Mutations in an antibody Fv against UPF0225 protein DZG00_07245

The target was UPF0225 protein DZG00_07245 from Actinomycetes, possibly a single domain of it.

Target sequence: MTRLTPAAPWSTPDDDAWCPCTSGDPYGACCGPLHRGDARAPTAERLMRSRFAAYSRGDAAYLARSWHPSTRPEEIELDASVRWFRLTIHRTSLGGLDDATGVVDFEAAFRQGGERGSQREASRFVRHAGSWTYLDAL

Starting Fv: VH: QVQLVQSGAEVKKPGASVKVSCKAFGYTFTSNYIHWVRQAPGQGLEWVGWINPEDGKTNYAQKFQGRVTMTRDTSISTAYMELSRLRSDDTAVYYCARNERNSPPLRIWGQGTMVTVSS VL: DIQMTQSPSSVSASVGDRVTIACRASESVDDYLNWYQQRPGKAPQLLIYAIDILASGVPSRFSGSGSGTDFTLTINSLQPEDFATYYCQQGLKFLSTFGGGTKLEIK

The two are predicted to dock like this:
Amino acid sequence: MTRLTPAAPWSTPDDDAWCPCTSGDPYGACCGPLHRGDARAPTAERLMRSRFAAYSRGDAAYLARSWHPSTRPEEIELDASVRWFRLTIHRTSLGGLDDATGVVDFEAAFRQGGERGSQREASRFVRHAGSWTYLDAL
Amino acid sequence: QVQLVQSGAEVKKPGASVKVSCKAFGYTFTSNYIHWVRQAPGQGLEWVGWINPEDGKTNYAQKFQGRVTMTRDTSISTAYMELSRLRSDDTAVYYCARNERNSPPLRIWGQGTMVTVSS
Amino acid sequence: DIQMTQSPSSVSASVGDRVTIACRASESVDDYLNWYQQRPGKAPQLLIYAIDILASGVPSRFSGSGSGTDFTLTINSLQPEDFATYYCQQGLKFLSTFGGGTKLEIK
């Protein structure tokens, strides 16, 4: 049931909801414009937040277009049974407005099958054609 | 050490205005939204609105539209809530509280400011 | 607006009892359901967030459960300090809403 629309998001937050990236900002003032293509992420951290929110929404199309072409998987499959509900940014290295590369060290919390879990990762980001893109995990 | 400290109790007549302050300590003031929540004596919690200290954008509960103004002064890390055309049912404790970044519950609360409106 | 309905509005119980408080949202709030404890004369304190995660320092006798629109706060083996008012709150939309509260009184 949850995969009947594999190209479309499972949900689209209202702009007046708090952003699923858990930044503490409204969706319409945070990840919403990035997901809609109305703006580009100004920093690696903002891109990381937008990708986390895309995972929580099931937005495979956004994940694909924010992924560096050299590392993007052939097909992005998202598991609707995994509910991503909290992102904590622990540290960033570079990734600012004037940087070409960046690293974001984060912790992502999820629920699956009645259990909570978390994933700690440091991810690399690079500019591609002027836009921040996700490269890979360290 | 993160703390919100509010101004003291106020007694006002109907029709007056009141301005309550909320000073932030121990964190970057502009990094988190500030909510205002009130509680009439013996009643539950009622959300009034929020302000984004970074850009000053606000959002108010419909009940308070036109009577409430939320502002901030980033140079002294202080948020304000002004309520005008006071009436007796505005008598309440007014709290400020900080919206958290990584799971936005209201974790940090000010001590509350009692506002009494009486003729 | 998302309406939050708590029940019961009050409950009398004894030290050592198990108490369950319900909270219902008028539409799904996903995982963003919080509980606050308020002792008389004090500001509310965060008790539980994201349905079932205990805030720092909260004893394990407190637990949360539920999903979507129906949520429960459970207090096992009540202690004297647990007699307070409890509020649920949805954290999904920025027009924040609280439940009406449940006053827990000593019997």
């Amino acid at each position: 049931m949850t995969r009947l629309t594999p190209a479309a998001p499972w949900s689209t937050p209202d702009d007046d909801a708090w952003c699923p990236c858990t930044s503490g900002d409204p969706y319409g003032a945070c990840c919403g414009p990035l997901h809609r293509g109305d703006a580009r992420a100004p920093t690696a951290e903002r891109l990381m937040r937008s990708r986390f929110a895309a995972y929580s929404r099931g937005d495979a199309a956004y994940l694909a277009r924010s992924w560096h072409p050299s590392t993007r998987p052939e097909e992005i499959e998202l598991d609707a049974s995994v509910r991503w509900f909290r992102l904590t940014i622990h540290r960033t290295s570079l990734g600012g407005l004037d940087d070409a590369t960046g690293v974001v060290d984060f912790e992502a919390a999820f629920r699956q099958g009645g259990e909570r879990g978390s994933q700690r990762e440091a991810s690399r980001f690079v500019r591609h054609a002027g836009s921040w893109t996700y490269l890979d995990a360290l | 050490q993160v703390q919100l400290v509010q101004s003291g109790a106020e007694v006002k007549k109907p029709g007056a205005s009141v301005k309550v302050s909320c000073k932030a300590f121990g964190y970057t003031f502009t990094s988190n939204y500030i909510h205002w929540v009130r509680q009439a004596p013996g009643q539950g919690l009622e959300w009034v609105g929020w302000i984004n200290p970074e850009d000053g954008k606000t959002n108010y509960a419909q009940k308070f539209q036109g009577r409430v103004t939320m502002t901030r002064d980033t140079s002294i890390s202080t948020a304000y809530m002004e309520l005008s055309r006071l009436r007796s049912d505005d008598t309440a404790v007014y709290y400020c509280a900080r919206n958290e970044r990584n799971s936005p519950p209201l974790r940090i609360w000010g001590q509350g400011t009692m506002v009494t409106v009486s003729s | 607006d998302i309406q939050m309905t708590q029940s019961p509005s009050s409950v009398s119980a004894s030290v050592g009892d198990r108490v369950t408080i319900a909270c219902r949202a008028s539409e799904s709030v996903d995982d963003y359901l919080n509980w606050y404890q308020q002792r008389p004369g004090k500001a509310p304190q965060l008790l539980i967030y994201a349905i079932d995660i205990l805030a720092s320092g909260v004893p394990s006798r407190f637990s949360g459960s539920g999903s979507g629109t129906d949520f429960t706060l459970t207090i096992n083996s009540l202690q004297p300090e647990d007699f307070a008012t409890y509020y649920c709150q949805q954290g999904l939309k920025f027009l924040s809403t609280f439940g009406g509260g449940t006053k827990l009184e000593i019997k």

None of these binders was made or assayed, so all structures and binding effects are predictions.

The first design combined R101Q in the heavy chain (HC) with D31E in the light chain (LC); numbering is sequential along each chain, and residues without a chain label are the target's. HC Arg101 had only grazed Thr22, Ser23 and Gly24, while LC Asp31 had formed salt bridges with Arg83 and Arg111 and rested against Phe85. The modelled interaction got weaker, and the starting Fv stayed the running best. HC Gln101 made no steady contact, and LC Glu31 kept only the bridge to Arg111. The longer acid may have fitted poorly between the arginines, though neither mutation was tried alone.

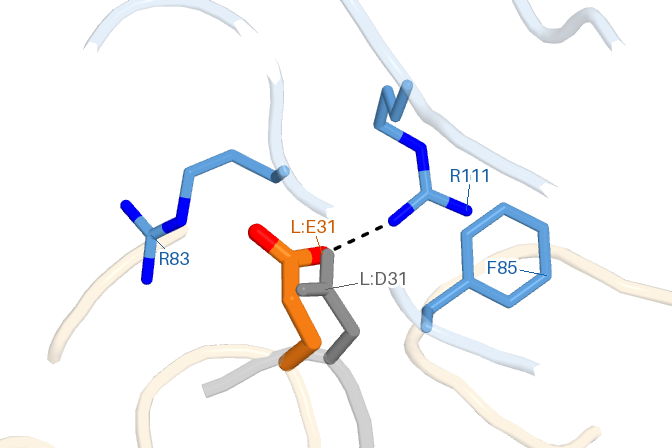
LC D31E beside Arg83, Phe85 and Arg111, with the old side chain in gray, the new one in orange and target residues in blue. In every panel, a dashed line is a polar contact in that particular model; the text counts only contacts that most of the models share.

HC Y33W was paired with LC I53T. HC Tyr33 had lain against Trp18, Asp25 and Pro26, and LC Ile53 against Phe85 and Arg116. The pair was predicted to impair binding and was dropped. HC Trp33 retained only Pro26, and LC Thr53 traded its packing for a hydrogen bond to Arg116. Lost nonpolar contact at either site could explain the result.

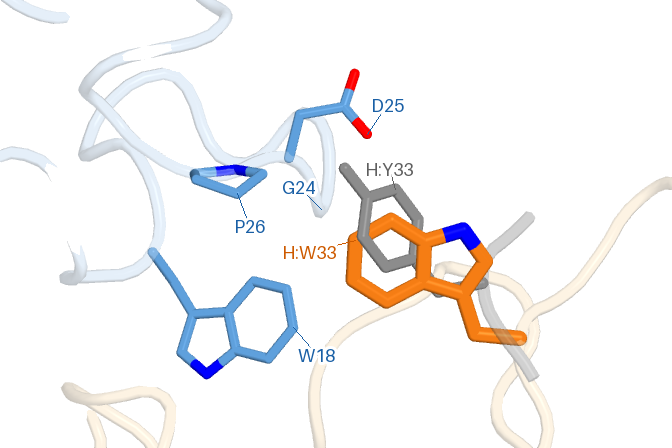
HC Y33W with target residues Trp18, Gly24, Asp25 and Pro26.

LC I53W, on its own, replaced the same CDR-L2 isoleucine that sat against Phe85 and Arg116. The modelled interaction became far weaker, and the running best was unchanged. No reliable pose emerged, so the idea that tryptophan was too bulky for the site remains an inference.

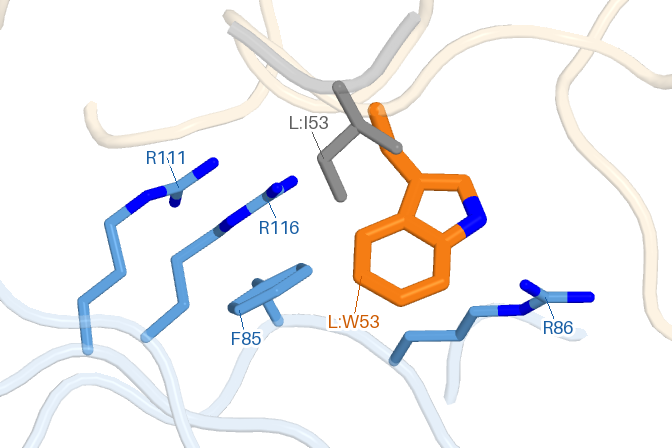
LC I53W with target residues Phe85, Arg86, Arg111 and Arg116.

The next design made two mutations in CDR-H3, HC R101K and HC P104L. The arginine had brushed the target loop from Thr22 to Gly24, and the proline had made no lasting contact. Together they were predicted to improve binding, and this design became the running best. HC Leu104 packed against Trp18 and Thr22, while HC Lys101 stayed at the margin. Nearby, HC Asn102 gained a backbone-to-backbone hydrogen bond with Thr22, although LC Asp30 lost its salt bridge to Arg83. The leucine's new hydrophobic contact is a plausible cause, but the two mutations were not separated.

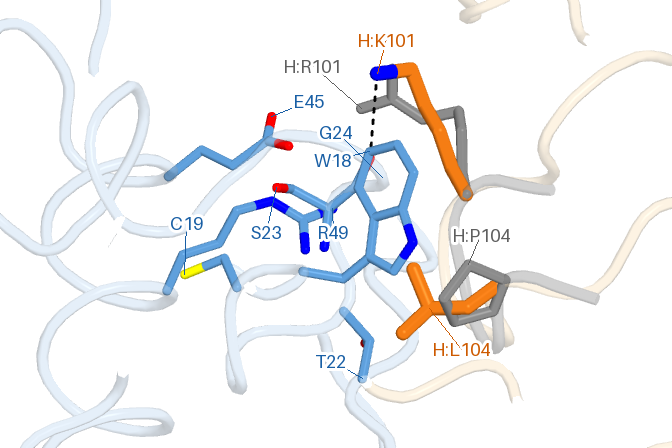
HC R101K and HC P104L with target residues including Trp18, Thr22, Ser23 and Gly24.

On that background, LC I53D put an acid in place of the isoleucine contacting Phe85 and Arg116. The modelled interaction weakened, so the isoleucine stayed. LC Asp53 formed salt bridges with Arg86 and Arg116 but no longer covered Phe85. Added charge pairs apparently could not repay the lost packing, and all three substitutions here were consistent with a preference for a medium-sized hydrophobic side chain.

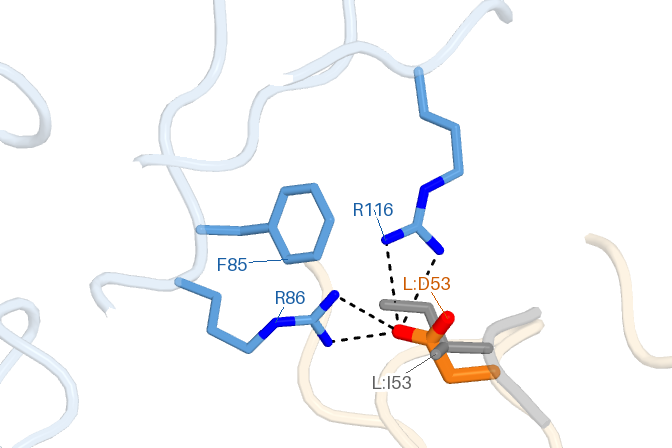
LC I53D beside Phe85, Arg86 and Arg116 of the target.

LC Y49P and LC G91M came together. The framework tyrosine had been in marginal contact with Arg86, as had the CDR-L3 glycine with Trp18. This design was predicted to impair binding and was set aside. Both new residues still only skimmed those partners. HC Leu104 gained contact with Gly24 and LC Asp52 made further contacts with Arg116, but LC Tyr32 lost its hydrogen bond to the Phe85 backbone. Either a proline in the framework or added bulk at the glycine site may have shifted the neighbouring loops.

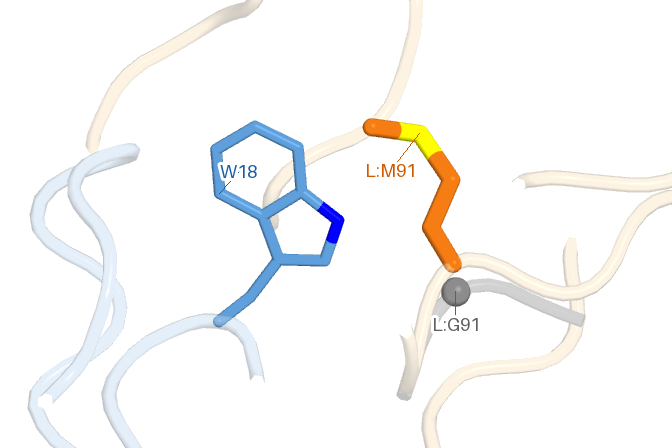
LC G91M next to the target's Trp18.

LC A50M changed a CDR-L2 alanine that packed against Phe85 and hydrogen-bonded to Arg111 through its backbone. The result was a weaker modelled interaction, and the mutation was not kept. LC Met50 preserved both contacts, yet the hydrogen bonds from LC Tyr32 to Phe85 and from HC Asn102 to Arg49 disappeared. The larger side chain probably nudged the two surfaces out of alignment.

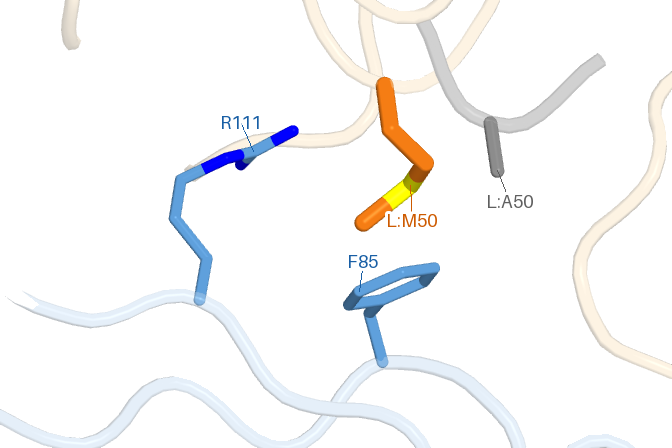
LC A50M with target residues Phe85 and Arg111.

Another design joined HC N99T to LC D31Y. HC Asn99 had touched Trp18 and hydrogen-bonded to the Gly24 backbone, and LC Asp31 had bridged Arg83 and Arg111 beside Phe85. The combination was predicted to impair binding severely and was discarded. HC Thr99 had no stable contact, while LC Tyr31 lay against Arg83, Phe85 and Arg111 without salt bridges. The hydrogen bonds from HC Asn102 to Thr22 and from LC Tyr32 to Phe85 also went. Removing a charge between two arginines was probably costly, but the HC mutation may share the blame.

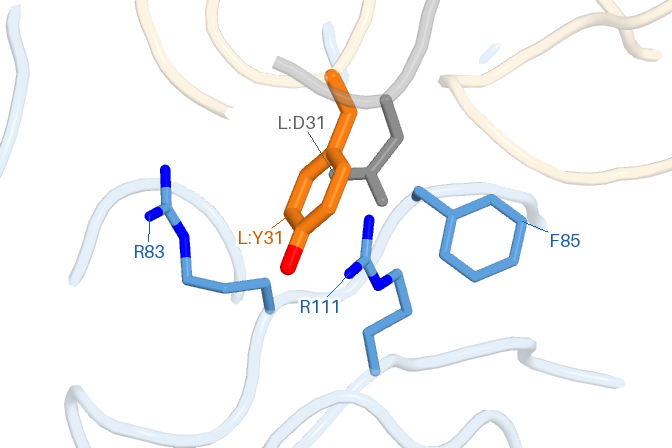
LC D31Y among Arg83, Phe85 and Arg111 of the target.

LC D52P replaced the CDR-L2 aspartate that formed salt bridges with Arg111 and Arg116. The modelled interaction got much weaker, leaving the running best as it was. The complex could not be placed with confidence. Proline carries no charge and restricts the backbone, and either property could have mattered.

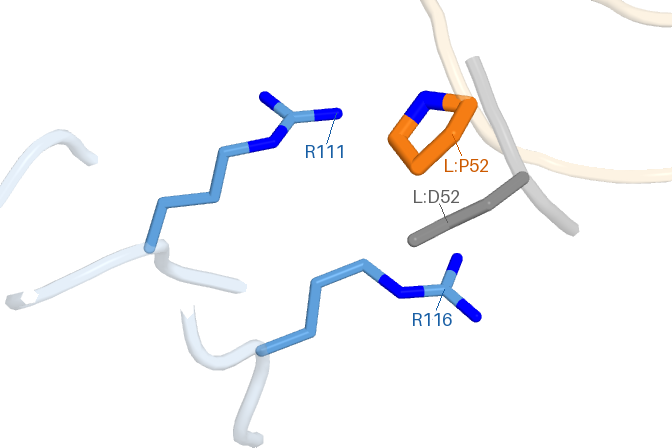
LC D52P with target residues Arg111 and Arg116.

LC D52W exchanged that same partner of Arg111 and Arg116 for a large aromatic residue. It was predicted to impair binding greatly and was rejected. Again there was no trustworthy pose. Since two very different replacements fared alike, loss of the negative charge is the simplest shared explanation.

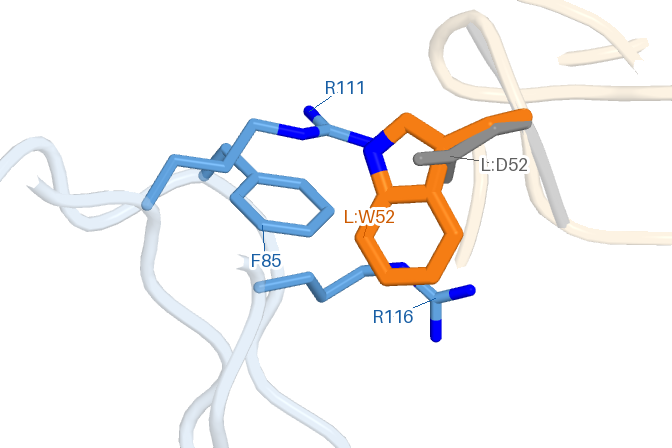
LC D52W laid onto the earlier design's pose, with target residues Phe85, Arg111 and Arg116.

HC N102L was then tried with LC G91A. HC Asn102 had made a backbone-to-backbone hydrogen bond with Thr22, hydrogen-bonded to Arg49 and leaned on Thr88, whereas LC Gly91 had scarcely reached Trp18. A far weaker modelled interaction followed, and neither mutation was carried forward. HC Leu102 made only glancing contacts, LC Ala91 gained nothing, and LC Tyr32 lost its bond to Phe85. The asparagine's polar contacts likely mattered, although crowding at LC position 91 could also have contributed.

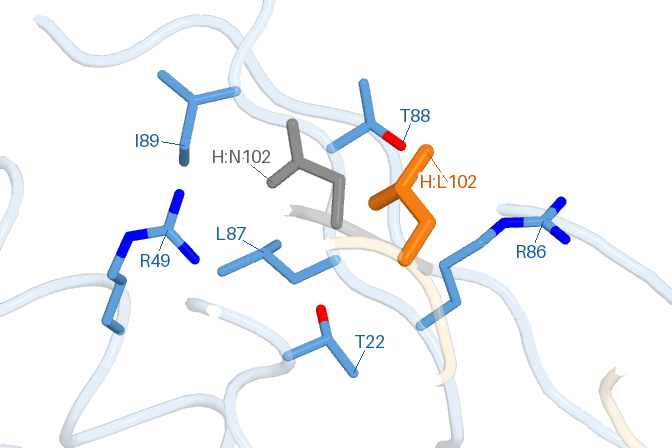
HC N102L with target residues Thr22, Arg49 and Arg86 through Ile89.

In CDR-L3, LC F94T altered a phenylalanine that lay against Asp16, Ala17, Trp18 and Pro26. The mutation was predicted to improve binding and joined the running best. LC Thr94 kept all that packing and formed hydrogen bonds to the Asp16 backbone through both its side chain and its own backbone, the latter a bond also seen in the starting Fv. LC Lys93 gained contact with Ala17. Threonine seems to have suited this loop by offering a hydroxyl to exposed backbone while still filling the site.

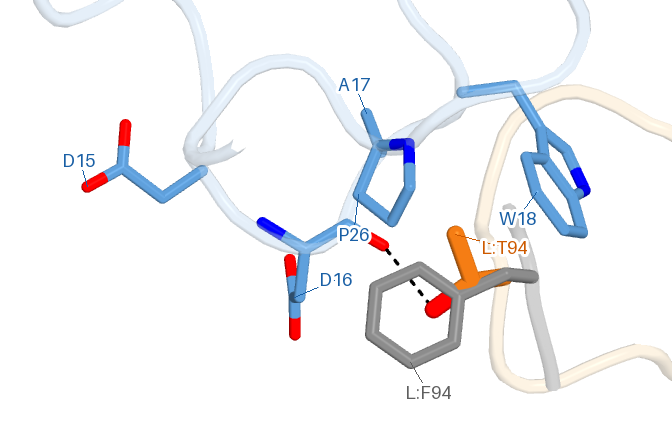
LC F94T beside the target's Asp15, Asp16, Ala17, Trp18 and Pro26.

LC A50G removed the methyl group from the alanine that touched Phe85 and bonded through its backbone to Arg111. The modelled interaction got weaker, and the alanine was retained. LC Gly50 kept the Arg111 bond but lost the Phe85 packing, and the bond from LC Tyr32 to Phe85 was lost too. With methionine also disfavored, the site appeared to be sized for a methyl group.

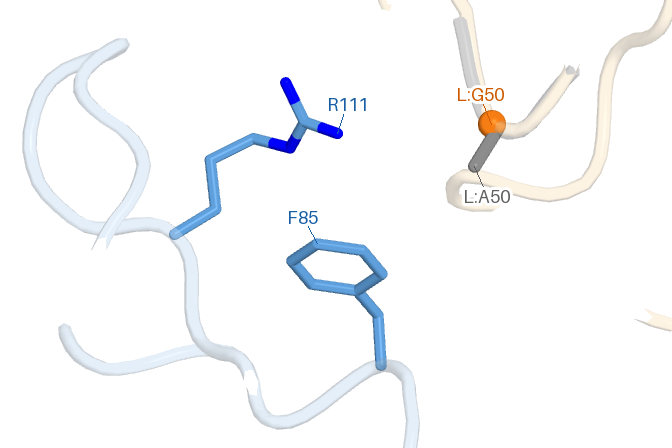
LC A50G beside Phe85 and Arg111 of the target.

HC P105A changed a CDR-H3 proline that had no persistent contact with the target. The modelled interaction got stronger, making this design the running best. HC Ala105 made no steady contact either. However, HC Lys101 now packed against Ser23 and hydrogen-bonded to its backbone, and HC Leu104 picked up contact with Thr22, while HC Trp50 lost its packing with Trp18. The effect was presumably indirect, perhaps because the loop could settle closer without the proline.

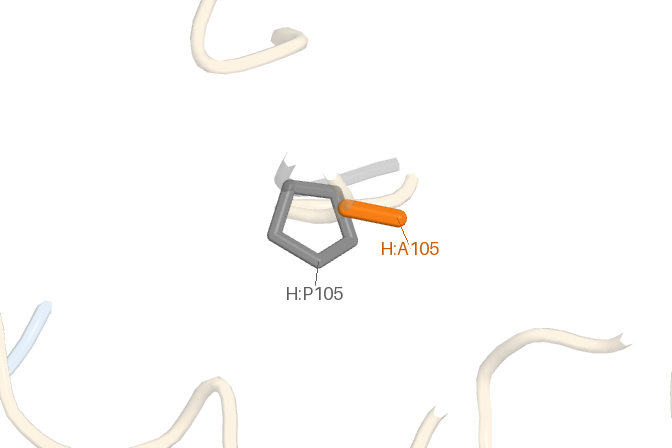
HC P105A, with no target residue near enough to be drawn.

This design was the best overall, carrying HC R101K, HC P104L, HC P105A and LC F94T. Its modelled interaction was far stronger than that of the starting Fv, and its interface was predicted with confidence.

Final Fv: VH: QVQLVQSGAEVKKPGASVKVSCKAFGYTFTSNYIHWVRQAPGQGLEWVGWINPEDGKTNYAQKFQGRVTMTRDTSISTAYMELSRLRSDDTAVYYCARNEKNSLALRIWGQGTMVTVSS VL: DIQMTQSPSSVSASVGDRVTIACRASESVDDYLNWYQQRPGKAPQLLIYAIDILASGVPSRFSGSGSGTDFTLTINSLQPEDFATYYCQQGLKTLSTFGGGTKLEIK

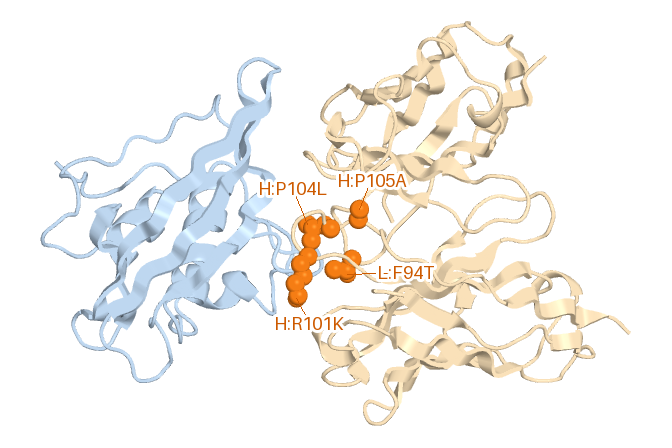
The whole final complex, with the target in pale blue, the binder in pale orange and side chains that differ from the start as orange spheres.

Overall, the predictions favored a binder that engaged two regions of the target. On the strands bearing Phe85 and the surrounding arginines, they favored aspartate at LC 31 for Arg83 and Arg111, and aspartate at LC 52 for Arg111 and Arg116. Phe85 was best served by closely fitted nonpolar side chains, alanine at LC 50 and isoleucine at LC 53. Its backbone accepted a hydrogen bond from LC Tyr32, and every design that lost this bond was predicted to bind less well.

Along the target loop from Asp14 to Pro26, the predictions favored packing around Trp18 together with hydrogen bonds to the backbone. HC Tyr33, HC Asn99, HC Leu104 and LC Thr94 supplied the packing. LC Leu92, LC Lys93, LC Thr94, HC Lys101 and HC Asn102 supplied the hydrogen bonds, with LC Lys93 also pairing with Asp14, and alanine was preferred to proline at HC 105. The predictions argued against removing the acid at LC 52, resizing LC 50, or placing a charged or bulky residue at LC 53. Changes at LC 31, 49 and 91 and at HC 33, 99 and 102 also looked unfavorable, though that evidence came only from paired mutations.